The target is an AAA+ superfamily protein from Indibacter alkaliphilus.

Target sequence: MKIHFARGAVFENLILTEILKNELNQGQKPNVYYWRDNHQNVVDIIQEKNSKLIAYEIKSSETYHLDFLKGLKYIKKLAPDTTLKLIYAGELYQEREGIQIRNWKNLE

Starting nanobody, numbered sequentially along the chain: QVQLVESGGGLVQPRGSLRLSCAASGFTFSLLGMSWYRQAPGKEREMVSTISSDSKYINYSDSVKGRFTISRDNAKNTVYLHMNSLKPEDTAVYYCNAPPPRNMPWGQGTQVTVSS

The two are predicted to dock like this:
Amino acid sequence: MKIHFARGAVFENLILTEILKNELNQGQKPNVYYWRDNHQNVVDIIQEKNSKLIAYEIKSSETYHLDFLKGLKYIKKLAPDTTLKLIYAGELYQEREGIQIRNWKNLE
Amino acid sequence: QVQLVESGGGLVQPRGSLRLSCAASGFTFSLLGMSWYRQAPGKEREMVSTISSDSKYINYSDSVKGRFTISRDNAKNTVYLHMNSLKPEDTAVYYCNAPPPRNMPWGQGTQVTVSS
Repeated sequence: MKIHFARGAVFENLILTEILKNELNQGQKPNVYYWRDNHQNVVDIIQEKNSKLIAYEIKSSETYHLDFLKGLKYIKKLAPDTTLKLIYAGELYQEREGIQIRNWKNLE
Repeated sequence: QVQLVESGGGLVQPRGSLRLSCAASGFTFSLLGMSWYRQAPGKEREMVSTISSDSKYINYSDSVKGRFTISRDNAKNTVYLHMNSLKPEDTAVYYCNAPPPRNMPWGQGTQVTVSS
């Protein structure tokens, strides 16, 4: 399937699939939890790995917006030991307010 | 398999007290925040209170603030709701769950009925 950034559901499923494949390729039991809205989009992904949580917020936009971090900041308050990743279609590679900002081709 | 089992509800007089418990299994309870919700007949389920995984952040809805206390025991995988000064408006089925974005299957809930 050709990946289209204008099609958020395809983007979200690609990211979920890569997380699951990475766990299985490492011989690990996948402890991945995700939420789907009424349109079958994966909205949020939470992974348990190495006795820690990783929360992924996924935006199909190539343009970073200041409000993208709002959900992750709330998760940080509720589960302070959680690694927080914003995955999007743009090219920023940095950390802001304890949140790792990543392109979809580089989830690490 | 994820399970959430609520208990401790019952029939109580106005201004009375109850303590609700929610036993969690099938996930690492100590890593997640937890919330209590309630649903009165004919109404949408609403959040009542939230507690962070380390208990350092606690939030209450305005309707219960000052009367209800949320707590948790991570060694027992249990979240509690201590309800004081109960009013007929508190009559509802009470549920626990993790707050968004973590979705879990809802438990059966526990009925709280405050007589008029």

Every structure and binding outcome here was computed, and nothing was measured.

## Candidate 1: Leu32 to Trp, Asn59 to Lys

The binder's Leu32, in CDR1, rested against target Leu53, while Asn59 in CDR2 had no lasting contact. Swapping both put the candidate ahead in the prediction, making it the incumbent. Trp32 spanned target Tyr33, Ile46 and Leu53, and Lys59 stayed free. The broad ring probably covered this hydrophobic patch better, though the pair alone could not establish that.

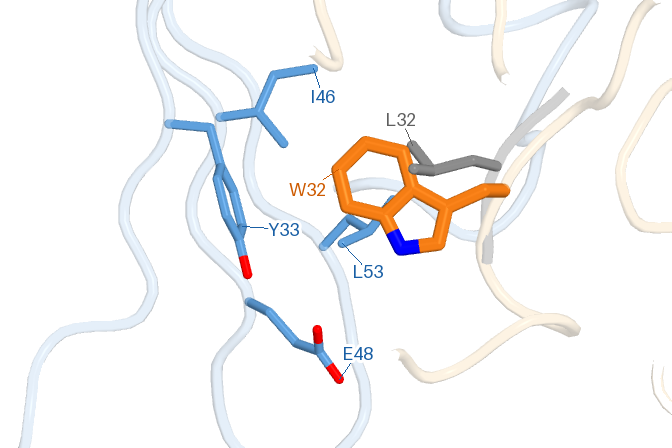
Leu32 to Trp, with the old side chain gray, the new one orange and target Tyr33, Ile46, Glu48 and Leu53 blue. These views use one predicted model apiece and draw its polar contacts as dashes; the text counts only contacts that most of the models share.

## Candidate 2: Arg102 to Tyr

In CDR3, Arg102 lay against target Tyr33. Tyrosine came out level in the prediction, so arginine stayed. The ring touched target Ile46 instead, apparently trading one contact for another of similar worth.

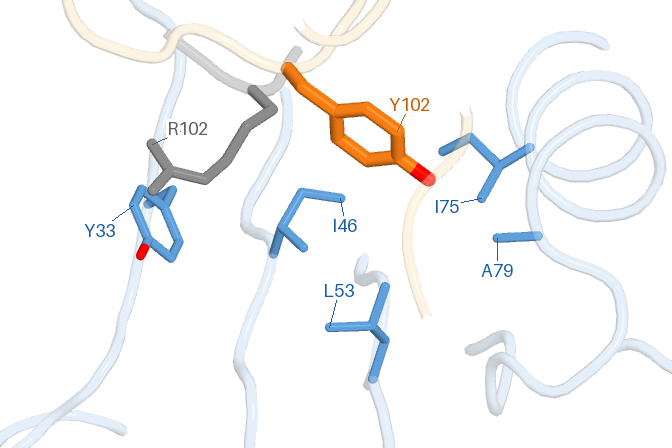
Arg102 to Tyr, near target Tyr33, Ile46 and Leu53.

## Candidate 3: Ser52 to Glu, Arg102 to Gly

Ser52 in CDR2 touched target Leu78, and Arg102 touched target Tyr33. This pair fell far behind the incumbent, and the prediction could not place the binder reliably. Crowding a charge against leucine may have been costly, but so may losing the arginine side chain.

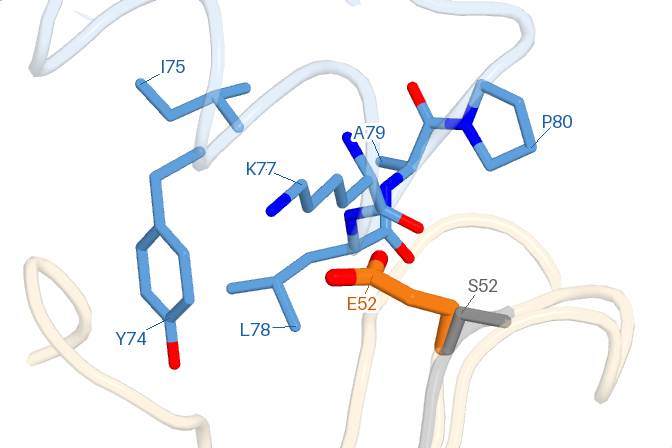
Ser52 to Glu, overlaid on the earlier pose near target Lys77 and Leu78.

## Candidate 4: Ser53 to Thr

The binder's Ser53 formed a backbone-to-backbone hydrogen bond with target Leu78. Threonine came out ahead in the prediction and was carried forward. It kept that bond and added contact with target Ala79, while binder Tyr57 reached target Tyr74. The extra methyl group likely made the fit snugger.

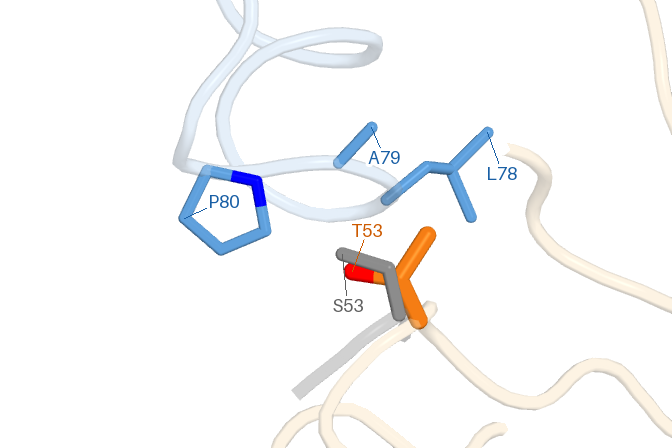
Ser53 to Thr, beside target Leu78, Ala79 and Pro80.

## Candidate 5: Trp32 to Leu

Trp32 covered target Tyr33, Ile46 and Leu53. Restoring leucine left the design behind in the prediction, and tryptophan stayed. Of those partners only Leu53 remained, and binder Asp54 and Pro101 lost contacts too. This single swap supported crediting the large ring for the earlier gain.

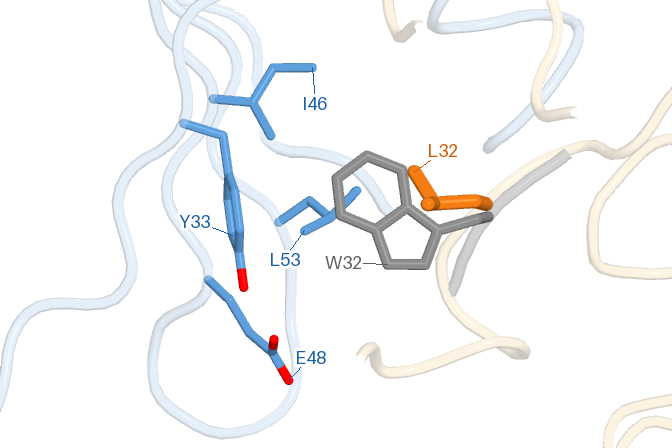
Trp32 to Leu, facing target Tyr33, Ile46 and Leu53.

## Candidate 6: Ser52 to Ala

The binder's Ser52 still sat against target Leu78. With alanine, the candidate moved ahead in the prediction and became the incumbent. The Leu78 contact held, and binder Pro101 picked up target Val43. A methyl group probably suited the greasy leucine better than a hydroxyl, which is costly to bury unpaired.

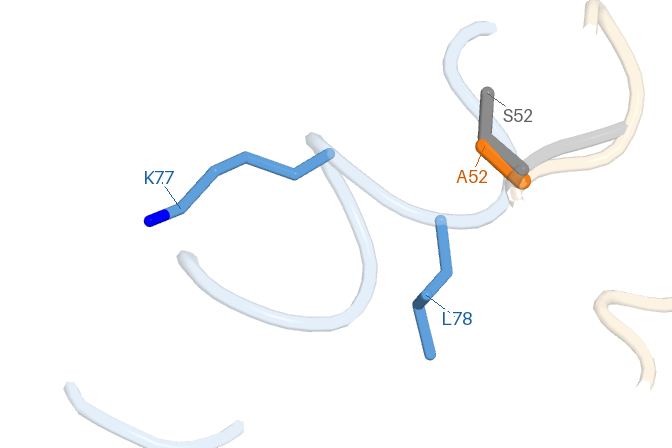
Ser52 to Ala, next to target Lys77 and Leu78.

## Candidate 7: Leu31 to Met

Leu31 in CDR1 touched target Glu48, Ser51 and Leu53. The prediction put methionine about even, leaving the incumbent in place. Met31 added target Lys52, perhaps offset by binder Thr28 losing its hydrogen bond to Glu48 and binder Asp54 leaving target Pro80.

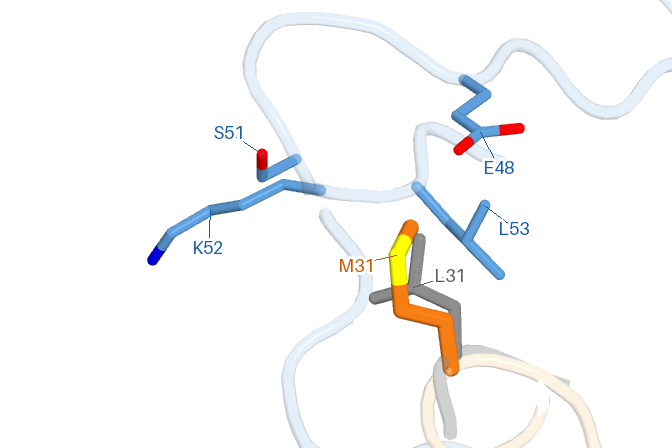
Leu31 to Met, by target Glu48, Ser51, Lys52 and Leu53.

## Candidate 8: Pro101 to Gly

Pro101 in CDR3 nestled among target Tyr33, Tyr34, Val43 and Ile46. Glycine came out behind in the prediction and was dropped. A backbone hydrogen bond to target Arg36 replaced that packing, and binder Pro100 and Asn103 left target Trp35. Proline likely supplied both nonpolar surface and loop stiffness.

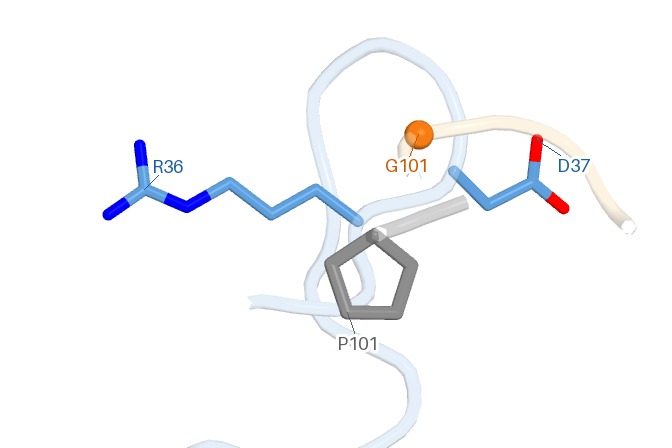
Pro101 to Gly, with the old binder overlaid on the new pose near target Arg36 and Asp37.

## Candidate 9: Gly33 to Pro

The binder's Gly33, in CDR1, only grazed target Leu78. Proline took the design ahead in the prediction, giving a new incumbent. Its ring settled against Leu78, as did binder Thr50, and Trp32 gained a hydrogen bond to target Glu48. Proline plausibly filled a gap while steadying the neighboring tryptophan.

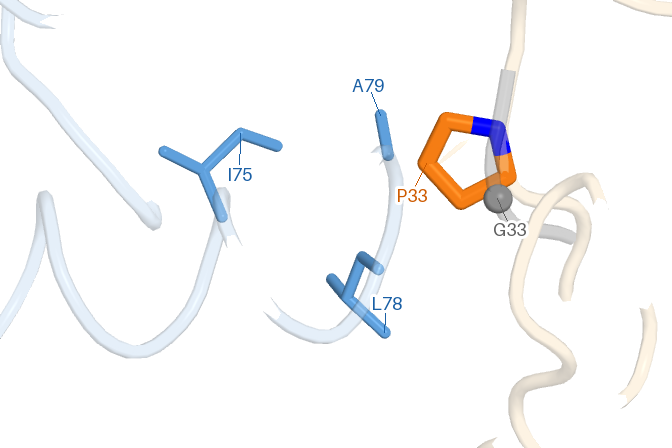
Gly33 to Pro, near target Ile75, Leu78 and Ala79.

## Candidate 10: Asn103 to Met

Asn103 in CDR3 leaned on target Trp35. Methionine landed behind the incumbent in the prediction. It reached target Tyr33, Tyr34, Asp44 and Ile46, but the binder shifted, Trp32 lost its hydrogen bond, and Pro100 left target Gln40 and Asn41. The new packing seemingly came at the expense of a better arrangement.

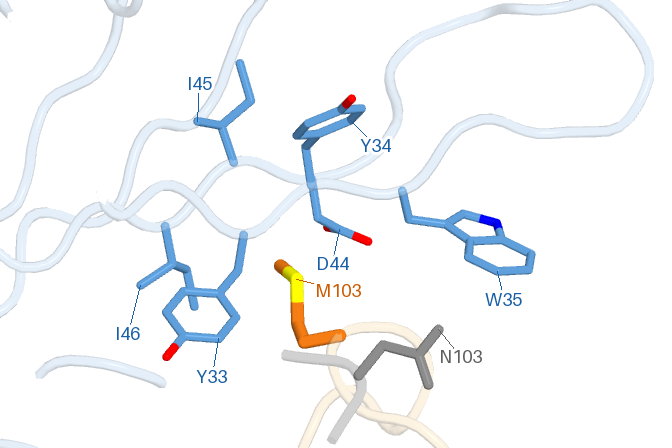
Asn103 to Met, among target Tyr33, Tyr34, Trp35, Asp44 and Ile46.

## Candidate 11: Thr53 to Tyr, Lys59 to Tyr

Binder Thr53 bonded to target Leu78's backbone and touched Ala79, while Lys59 brushed target Tyr74. The two tyrosines came out far behind in the prediction and were discarded. Tyr53 kept those contacts, added target Pro80 and hydrogen-bonded to target Asp81, while Tyr59 remained marginal. Binder Asp54 lost Pro80, and Pro100 lost its backbone bond to target Val42, but the contacts hardly explained so large a drop.

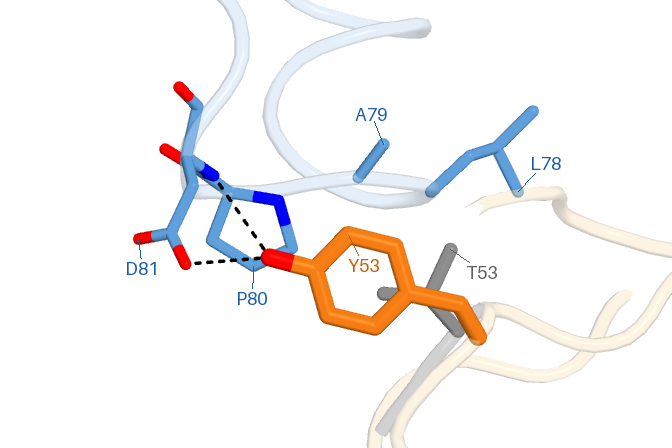
Thr53 to Tyr, alongside target Leu78, Ala79, Pro80 and Asp81.

## Candidate 12: Pro100 to Val, Arg102 to Lys

Pro100 in CDR3 touched target Trp35, Gln40 and Asn41 and bonded to Val42's backbone; Arg102 lay on target Tyr33. In the prediction, this candidate trailed the incumbent. Lys102 kept Tyr33 and added a hydrogen bond to it, but Val100 traded all of proline's partners for target Ile75, and Trp32's hydrogen bond disappeared. CDR3 may have rearranged unfavorably, though neither swap was tested alone.

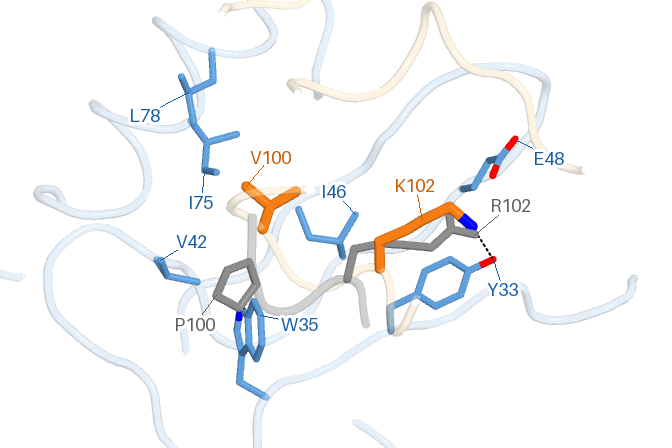
Pro100 to Val and Arg102 to Lys, near target Tyr33, Trp35, Val42 and Ile75.

## Candidate 13: Leu31 to Phe

In the incumbent, Leu31 touched target Glu48 and Ser51. Phenylalanine finished behind in the prediction, so leucine stayed. The ring found no new partners, and Trp32 lost its hydrogen bond to Glu48. A rigid aromatic may fit this polar edge less easily than leucine or flexible methionine.

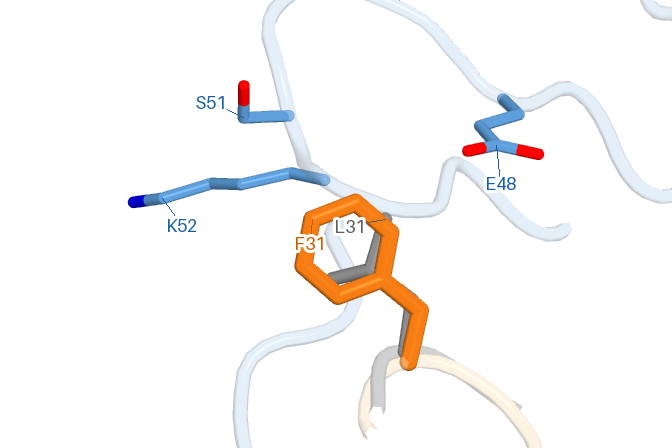
Leu31 to Phe, by target Glu48, Ser51 and Lys52.

## Candidate 14: Tyr57 to Ser, Arg102 to Phe

Tyr57 in CDR2 lay along the target helix at Tyr74, Lys77 and Leu78, and Arg102 met target Tyr33. The prediction placed the double swap far behind the incumbent. Ser57 scarcely reached Lys77, Phe102 moved to target Ile46, Leu53 and Ile75, and Trp32's hydrogen bond vanished. Since an aromatic at 102 had been tolerated earlier, losing the Tyr57 ring was the likelier cause, though unproven.

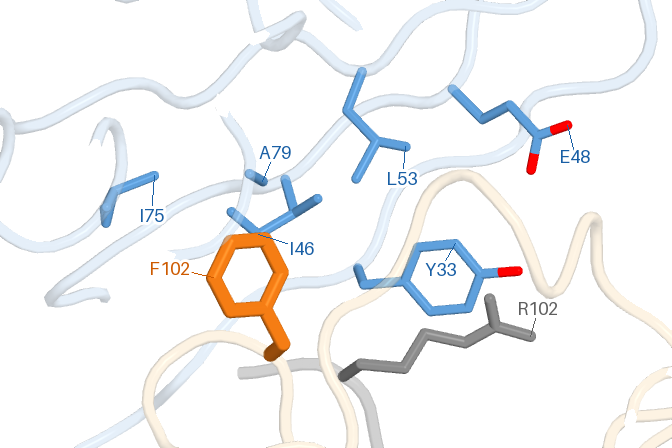
Arg102 to Phe, near target Tyr33, Ile46, Leu53 and Ile75.

## Candidate 15: Lys59 to Arg

The binder's Lys59 made only glancing contact with target Tyr74. Arginine came out roughly tied in the prediction, and lysine was retained. Arg59 hydrogen-bonded to Tyr74, but at the interface's rim, competition from water probably left that bond worth little.

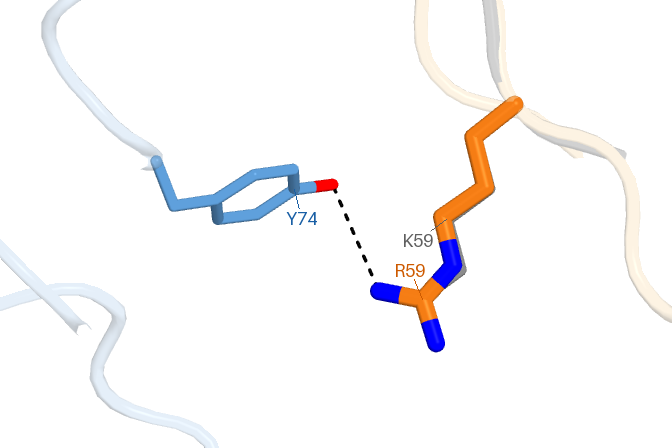
Lys59 to Arg, beside target Tyr74.

## Candidate 16: Leu31 to Gly, Pro100 to Arg

Binder Leu31 met target Glu48 and Ser51, while Pro100 held target Trp35 and the stretch from Gln40 to Val42. Together, the swaps came out behind in the prediction and were not kept. Arg100 retained Trp35 and formed a salt bridge with target Asp44, but Gly31 made only faint contacts. The binder shifted, and Pro101 lost target Tyr33, Tyr34 and Ile46. Either swap could have caused that slip, which the salt bridge apparently did not repay.

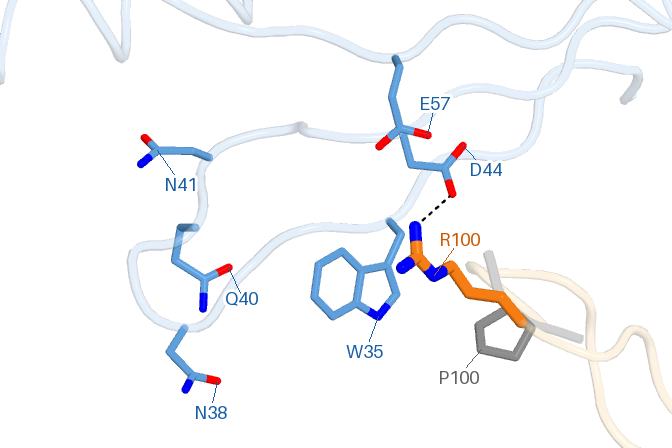
Pro100 to Arg, near target Trp35, Gln40, Asn41 and Asp44.

## What this target wants

The best design was candidate 9, carrying Leu32 to Trp, Gly33 to Pro, Ser52 to Ala, Ser53 to Thr and Asn59 to Lys. It came out far ahead of the start in the prediction, with a confidently modelled interface.

Final sequence: QVQLVESGGGLVQPRGSLRLSCAASGFTFSLWPMSWYRQAPGKEREMVSTIATDSKYIKYSDSVKGRFTISRDNAKNTVYLHMNSLKPEDTAVYYCNAPPPRNMPWGQGTQVTVSS

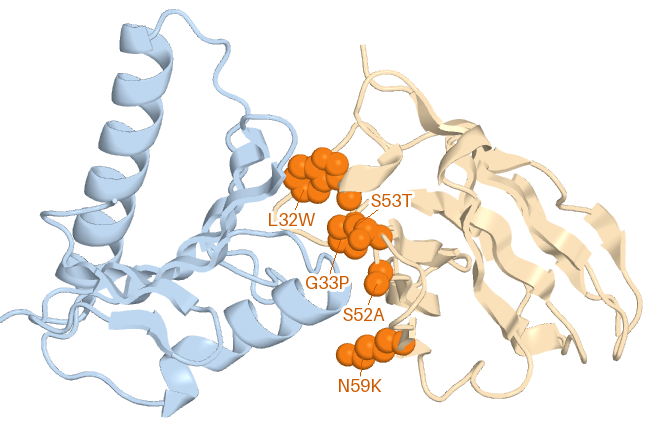
The final complex, with the target pale blue, the binder pale orange and side chains changed from the start as orange spheres.

The predictions favor surrounding target Leu78 with compact, largely nonpolar binder residues: Pro33, Ala52 and Thr53, the last also making a backbone hydrogen bond. Binder Thr50 and the ring of Tyr57 complete that site. For the target's Tyr33, Ile46 and Leu53 patch, they favor tryptophan at binder position 32, which both covers the surface and bonds to target Glu48.

In CDR3, they favor keeping Pro101 against the target's aromatic and aliphatic residues, Asn103 on target Trp35, and probably Pro100 beside target Val42. There is some latitude for methionine at binder position 31, arginine at 59 and tyrosine at 102.

The predictions discourage shrinking Trp32 or Pro101, or placing phenylalanine at 31 or methionine at 103. Glutamate at 52, tyrosine at 53 and serine at 57 are also suspect, though each was tried only alongside another swap. Above all, the predictions favor additions that preserve the existing fit, since new contacts gained by displacing established ones repeatedly failed to pay.